Client: My target is a DUF7792 domain-containing protein from Pentapetalae, possibly just one domain of it: MGEVEEKTIQDELTVTIQLADRVIKSAEEAESSKAECSEIARQVERLSKMLRSAARLATSTQWLYERPVRRIAADVTKNLDRALTLVRKCKHSGVLRQVFSITTAADFRKVLALLESSIGDLKWLVTIVDPDDINLTLLP

The starting nanobody is: QVQLQESGGGLVQAGGSLRLSCAASGNTSIVSTVGWYRQAPGKEREFVAAIFGSGATLYADSVKGRFTISRDNAKNTVYLQMNSLKPEDTAVYYCASDAGRYWGQGTQVTVSS

A model of the two together, with the target as the first chain:
């Protein structure tokens, strides 16, 4: 019986960043719902920037190898997969596209909310780990 | 806008338990991660615990094994269960959201010997 090798957090973040790039590229190829797909791409770019920040901290902080970071990364990957599935539905044009690829404004709002939640998790994680956490000095 | 309100603080003997609540109201759709911080007299505010939108939790070393953070999404409320309390846990406890953009007013926890 072979062992299942566990990826480093850096490897996991790299894969997640690569998935984000695929979402952005697929959104650029949209032929329907272009405004909505463009908004997804913008939020995925924000998320990608936060992932790169987390990856930089992972090289300097033992804390970032803990199970909570891996769980957050897994959730981000799941949300990016949902985003990819949605934007791929926008790649078709013509009459068949209209029949088989109906996507609603609610579908886009749901995915955008998931992406914002992922951005929030990463933002908070960086704030907690950062030894110069300026947010603690802004209390009323 | 988001409002956070802590409750559940009080006076408790060492070894006892308390459960703090952080209720969110307003535009709660932007409240995904909630953290607890505490500040003892004469000390800087310190991180206690956080629960993330993903469901992940994180604890300060000083409270691991004694404190548990949880969430009830139906009530927009985050809980901090504090067991095996020590006098060193005496502080004002604050909940925060959106990376510290929104803070509650704080609830006093006093642990007597």
């Amino acid at each position: 019986m072979g062992e299942v090798e566990e990826k480093t957090i850096q490897d996991e973040l790299t894969v997640t960043i690569q998935l984000a790039d695929r979402v952005i590229k697929s959104a650029e190829e949209a032929e329907s719902s272009k405004a909505e797909c463009s908004e997804i791409a913008r939020q995925v770019e924000r998320l990608s920037k936060m992932l790169r920040s987390a990856a930089r901290l992972a090289t300097s902080t033992q804390w970032l190898y803990e199970r909570p970071v891996r769980r957050i990364a897994a959730d981000v990957t799941k949300n990016l997969d949902r985003a990819l599935t949605l934007v791929r539905k926008c790649k078709h044009s013509g009459v068949l596209r209209q029949v088989f690829s109906i996507t609603t404004a609610a579908d886009f709002r749901k995915v955008l909310a998931l992406l914002e939640s992922s951005i929030g998790d990463l933002k908070w994680l960086v704030t907690i780990v950062d030894p110069d956490d300026i947010n603690l000095t802004l209390l009323p | 806008q988001v409002q956070l309100q802590e409750s559940g603080g009080g006076l408790v003997q060492a070894g006892g338990s308390l459960r703090l609540s952080c209720a969110a109201s307003g535009n709660t759709s932007i409240v995904s991660t909630v953290g607890w911080y505490r500040q003892a007299p004469g000390k800087e505010r310190e991180f206690v615990a956080a629960i993330f939108g993903s469901g992940a939790t994180l604890y300060a070393d000083s409270v691991k094994g004694r404190f548990t953070i949880s969430r009830d999404n139906a009530k927009n409320t985050v809980y901090l269960q504090m067991n095996s309390l020590k006098p060193e846990d005496t502080a004002v406890y604050y909940c925060a959201s959106d990376a510290g953009r929104y803070w509650g007013q704080g609830t006093q926890v006093t642990v007597s010997s």

How does it sit?

Consultant: CDR2 supplies much of the contact. Its F52 lies against target I72, D121, W124 and L125, and the backbones of G53 and S54 hydrogen-bond to target D121. Binder S54 also meets target I72 and D75, A56 meets target P68 and R71, and L58 joins framework F47 on target I128. In CDR1, T33 hydrogen-bonds to target D121 and leans on target W124, as do framework Y37 and CDR3's A96 and A99 on that same ring. All structures and outcomes here are computed, with each verdict coming from a predicted interface's score rather than an experiment.

Client: What does the binder mutation T33->N do?

Consultant: It is predicted to boost binding greatly, and this design becomes the incumbent. The asparagine gives up threonine's hydrogen bond and only grazes target G120, D121 and W124. Meanwhile binder S54 leaves target I72 and adds a hydrogen bond to target D121. Better seating of CDR2 on that carboxylate may contribute, though the contacts hardly explain so large a gain.

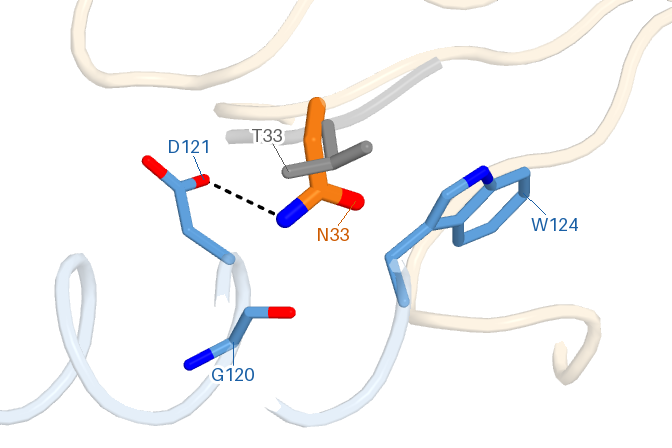
T33->N near target G120, D121 and W124, with the old side chain gray, the new one orange and target residues blue. Only one of the repeated predictions is pictured each time, with dashes for its possible hydrogen bonds; the discussion ignores those that don't recur across predictions.

Client: And L58->Y with R101->K?

Consultant: That design is a poorer predicted binder. In the incumbent, L58 rests against target Y65, P68 and I128; the larger, more polar tyrosine loses the first of these. In CDR3, lysine drops arginine's faint contact with target P140. Either mutation could be responsible.

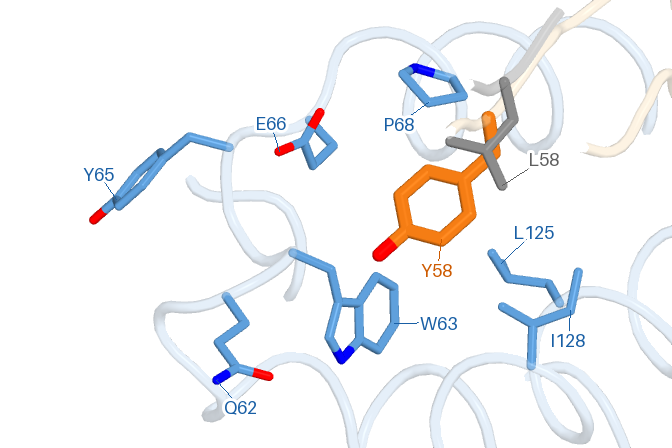
L58->Y with target residues including Y65, P68 and I128.

Client: How about S32->D and F52->R?

Consultant: They bring a large predicted loss, and the nanobody cannot be placed reliably. Binder S32 in CDR1 only skims target S117, whereas F52 occupies a largely hydrophobic patch. Burying a charge there is plausibly costly, even beside target D121, but the new aspartate may also matter.

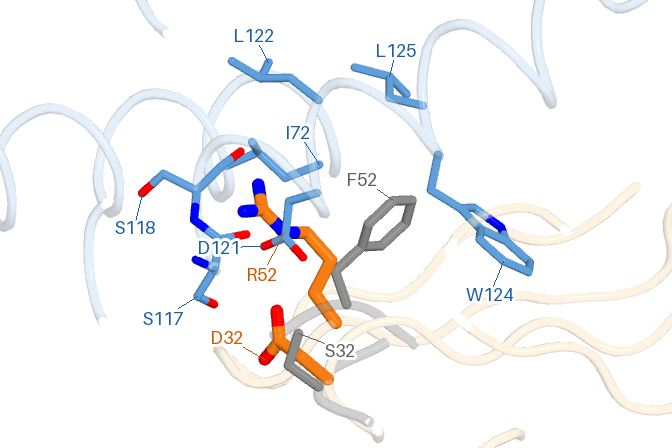
F52->R and S32->D laid onto the earlier design's pose, with target residues including I72, S117, D121, W124 and L125.

Client: What about L58->F alone?

Consultant: It is inferior by the score. The ring keeps target Y65 and P68 and reaches V69, I72 and L125, but lets go of I128. Binder F52 picks up target I128, and binder A56 picks up target I72. Touching more residues need not mean fitting better; leucine's branched shape seems to suit this spot more than a ring does.

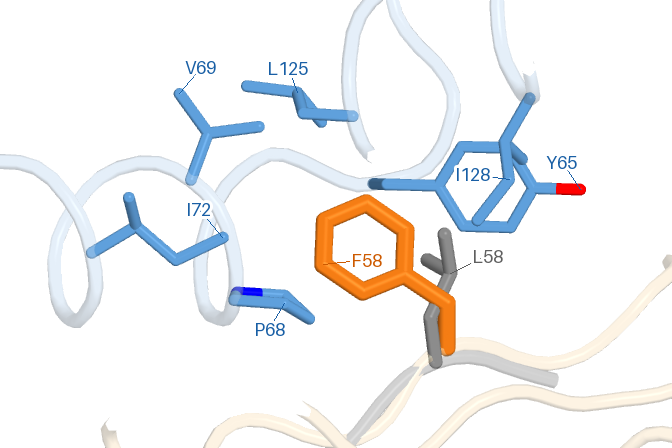
L58->F among target Y65, P68, V69, I72, L125 and I128.

Client: What happens with V31->L and G100->L?

Consultant: The pair is predicted to strengthen binding, and both carry forward. Binder position 31 in CDR1 has no lasting target contact either way. In CDR3, leucine lies against target W124 and T127, where glycine scarcely reaches the tryptophan. Binder A99 leaves that ring, the backbone of binder I51 gains a hydrogen bond to it, and A56 gains target I72. The added hydrophobic cover from L100 is a likely cause, although it is not isolated.

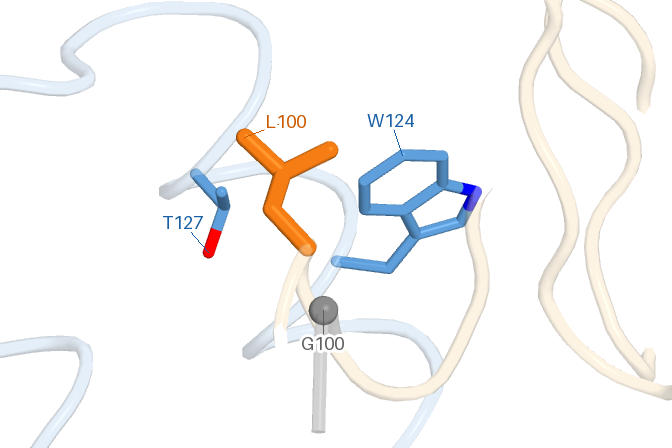
G100->L beside target W124 and T127.

Client: And V34->A with G53->A?

Consultant: This is a better predicted binder, and the new incumbent. In CDR1, valine's glancing contact with target W124 gives way to a backbone hydrogen bond from alanine. Binder position 53 keeps its backbone bond to target D121. A smaller residue at 34 may let the backbone approach, while alanine at 53 may stiffen CDR2; their shares cannot be separated.

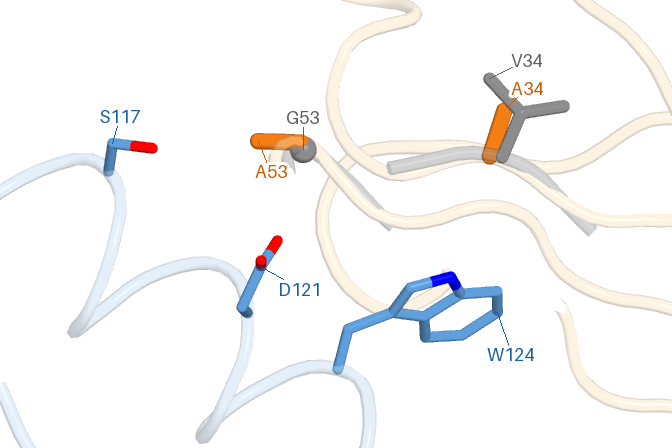
G53->A and V34->A with target S117, D121 and W124.

Client: What do I51->V and G55->N do?

Consultant: Predicted binding is about unchanged, so the incumbent stays. Binder position 51 bonds to target W124 through its backbone, which valine does too. Position 55, also in CDR2, merely brushes target R71 with either residue.

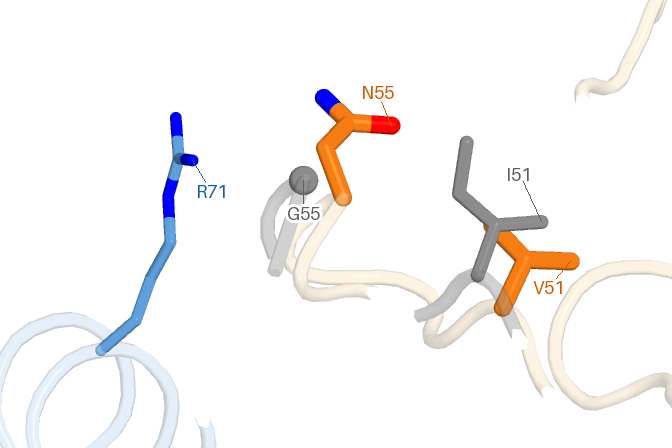
I51->V and G55->N with target R71.

Client: And T57->S with Y59->D?

Consultant: The design is roughly level by the score and is not kept. Serine, like threonine, just grazes target P68. Aspartate makes a faint contact with target Y65 where tyrosine has no steady partner, and binder A56 gains target P68. Both mutated CDR2 positions appear peripheral.

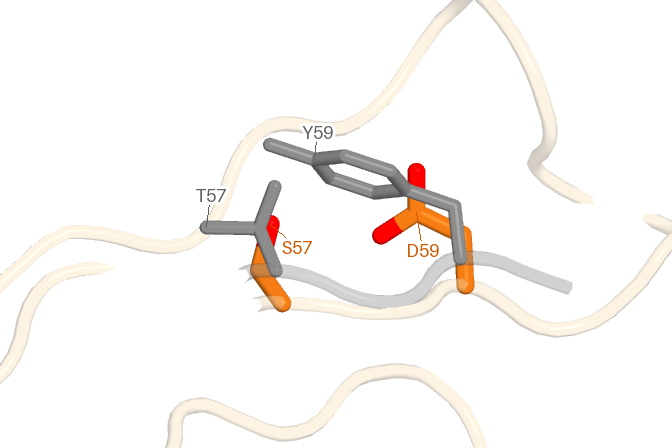
T57->S and Y59->D, with no target residue close enough to be drawn.

Client: How does F52->I with L100->V fare?

Consultant: It is predicted to diminish binding sharply. Isoleucine retains target I72 and D121 but loses W124 and L125, while valine trades target W124 and T127 for I134 and L136. The nanobody shifts, and its A34 and I51 lose their backbone bonds to target W124. New contacts, including a bond from binder S54 to target D75, apparently cannot replace that hold on the tryptophan.

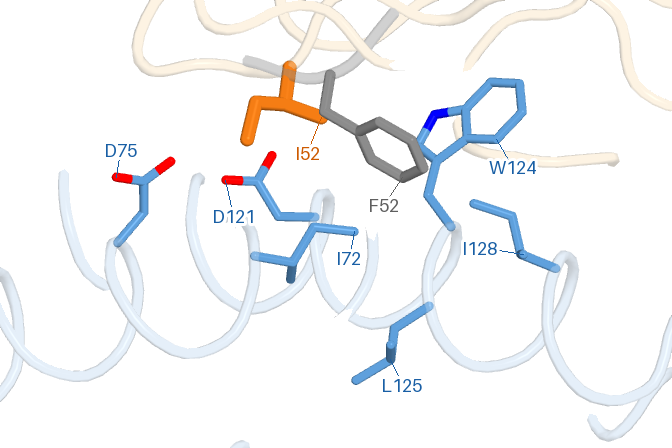
F52->I with target residues including I72, D121, W124 and L125.

Client: What about F52->T with L100->I?

Consultant: That design is far inferior by the score, with no dependable pose to read contacts from. Small, polar threonine probably cannot fill the phenylalanine's place between target I72, W124 and L125. Isoleucine also branches closer to the backbone than leucine, which might hinder its fit against target W124 and T127.

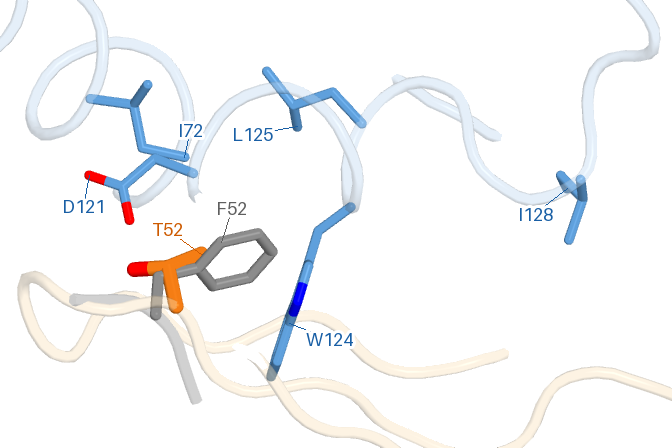
F52->T with target I72, D121, W124, L125 and I128.

Client: And A56->V with L58->D?

Consultant: The predicted loss is large, and the binding arrangement is uncertain. In the incumbent, A56 sits against target R71 and I72, and L58 against target Y65, P68 and I128. Valine may crowd the first site, and a charged aspartate is a poor chemical match for the greasy second one.

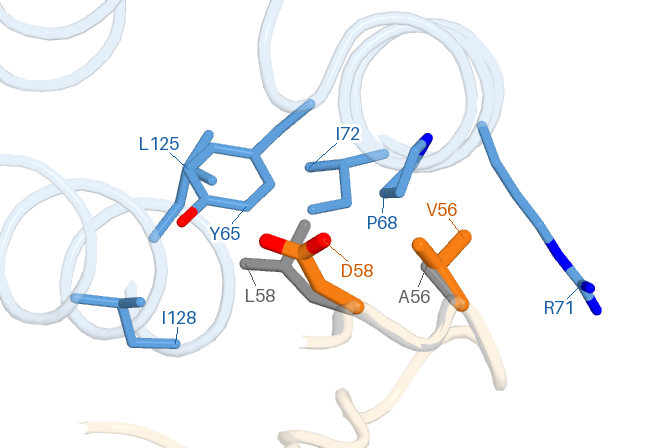
L58->D and A56->V laid onto the earlier design's pose, with target residues including Y65, P68, R71, I72 and I128.

Client: What comes of N33->S and L100->F?

Consultant: They are predicted to weaken binding greatly. In the current incumbent, N33 hydrogen-bonds to target D121 and rests on target W124; the shorter serine hardly reaches the aspartate. Phenylalanine keeps target W124 and T127 and adds T137, yet binder A34 and I51 lose their backbone bonds and A99 leaves target T127. A missing polar anchor, an oversized ring or both may unseat the loops.

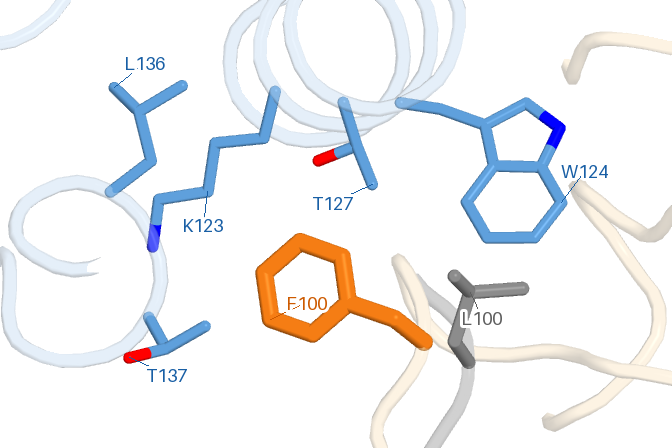
L100->F with target K123, W124, T127, L136 and T137.

Client: What does G35->L do by itself?

Consultant: It makes a much poorer predicted binder. This CDR1 glycine only skirts target W124, whereas leucine presses on target W124 and I128. Binder A50 loses its contact with the tryptophan, I51 loses its backbone bond, and A99 leaves target K123. Glycine's lack of a side chain probably provides the space the target's ring needs.

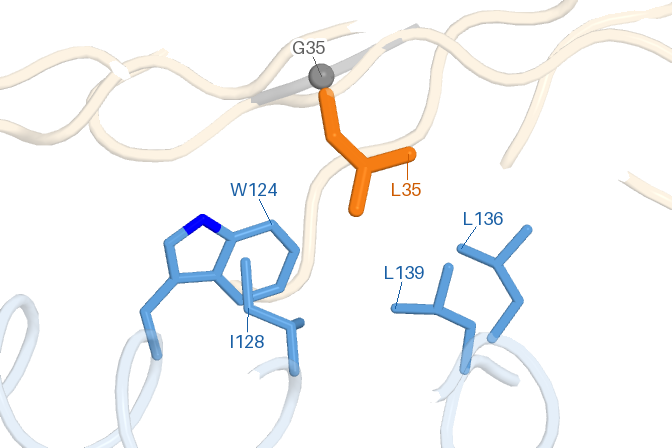
G35->L, with the old binder laid onto the new pose, near target W124, I128, L136 and L139.

Client: And N33->G with L100->Y?

Consultant: A large predicted loss follows. Glycine gives up asparagine's contacts with target D121 and W124, and tyrosine keeps target T127 but not W124. The backbone bonds from binder A34 and I51 disappear too. This suggests a loosened grip on the tryptophan, without showing which mutation matters more.

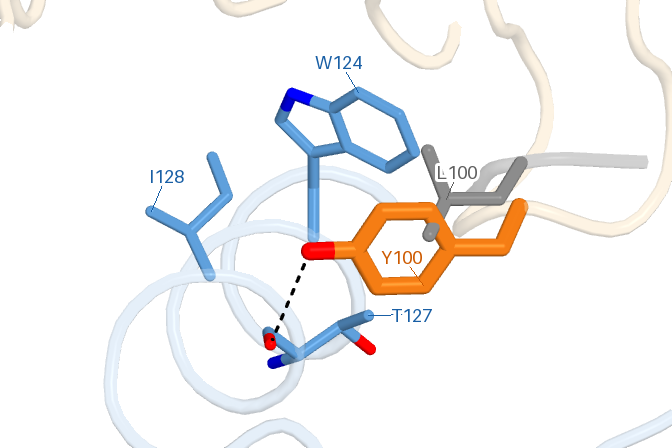
L100->Y beside target W124, T127 and I128.

Client: How about A34->G and G55->K?

Consultant: Predicted binding holds about steady, and the incumbent remains. Glycine preserves alanine's backbone bond to target W124, consistent with smallness being what counts at binder position 34. Lysine at 55 has only the same fleeting contact with target R71.

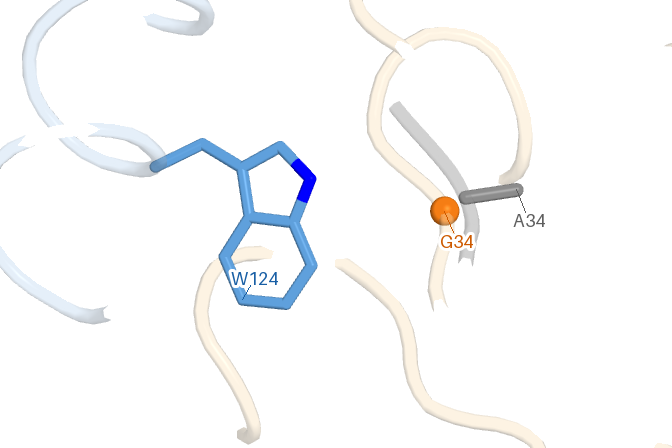
A34->G beside target W124.

Client: What about A56->L with A99->G?

Consultant: Together they are predicted to diminish binding. Leucine adds target P68 to R71 and I72, while binder S54 loses target D75 and F52 gains target I128. Glycine surrenders alanine's snug contact with target K123 and T127, only brushing W124 and T127. The cost may come from nudging CDR2, thinning the CDR3 contact or both.

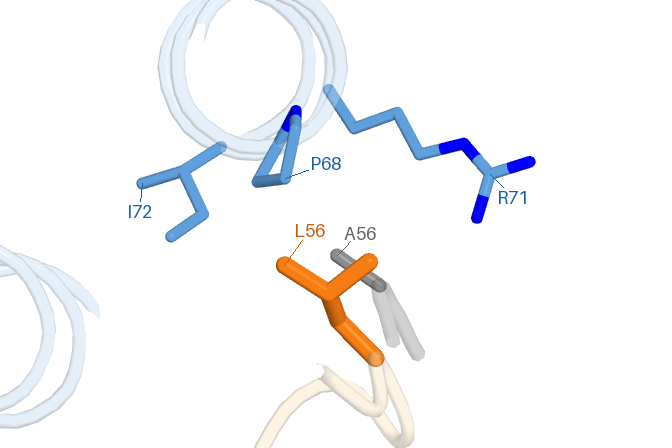
A56->L with target P68, R71 and I72.

Client: And G35->R with T57->V?

Consultant: By the score, that design is far inferior. Unlike glycine, arginine lies against target W124 and I128 and hydrogen-bonds to target T127 and the W124 backbone. But the nanobody moves, and its A34, A50 and I51 lose their hold on the tryptophan. Binder position 57 still just grazes target P68. Since leucine alone at 35 also brings a large predicted loss, bulk there is the likelier cause.

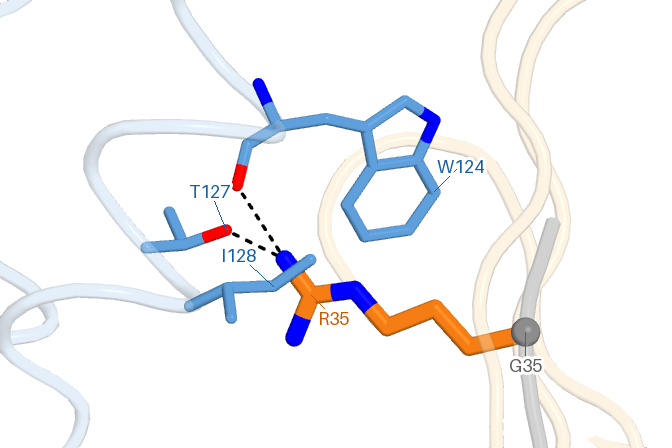
G35->R with target W124, T127 and I128.

Client: Which design is best overall?

Consultant: The incumbent, carrying V31->L, T33->N, V34->A, G53->A and G100->L. It is a far better predicted binder than the start, with a confidently modelled interface. Its sequence is: QVQLQESGGGLVQAGGSLRLSCAASGNTSILSNAGWYRQAPGKEREFVAAIFASGATLYADSVKGRFTISRDNAKNTVYLQMNSLKPEDTAVYYCASDALRYWGQGTQVTVSS

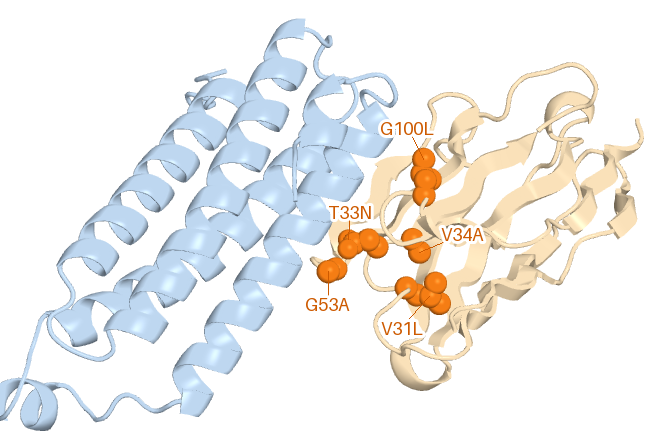
The whole final complex, with the target pale blue, the binder pale orange and side chains that differ from the start as orange spheres.

Client: So what does this target want from a binder?

Consultant: The predictions favor a fitted pocket for target W124 and polar partners for target D121. Binder N33, Y37, A50, F52 and L100 surround the tryptophan, with backbone hydrogen bonds from A34 and I51. Binder N33, S54 and the A53 backbone engage the aspartate.

On the binder, they favor asparagine at 33, alanine or glycine at 34, glycine at 35, and leucine at 58, which joins F47 on target I128. Phenylalanine at 52, leucine at 100 and alanines at 56 and 99 also look preferable, though that evidence comes from paired mutations. Positions 51, 55, 57 and 59 appear to tolerate the substitutions tried.

They disfavor bulk at 35, rings at 58 and, less certainly, charge at 52 or 58 and smaller side chains at 52. Above all, they argue against adding contacts at the expense of the backbone bonds to target W124.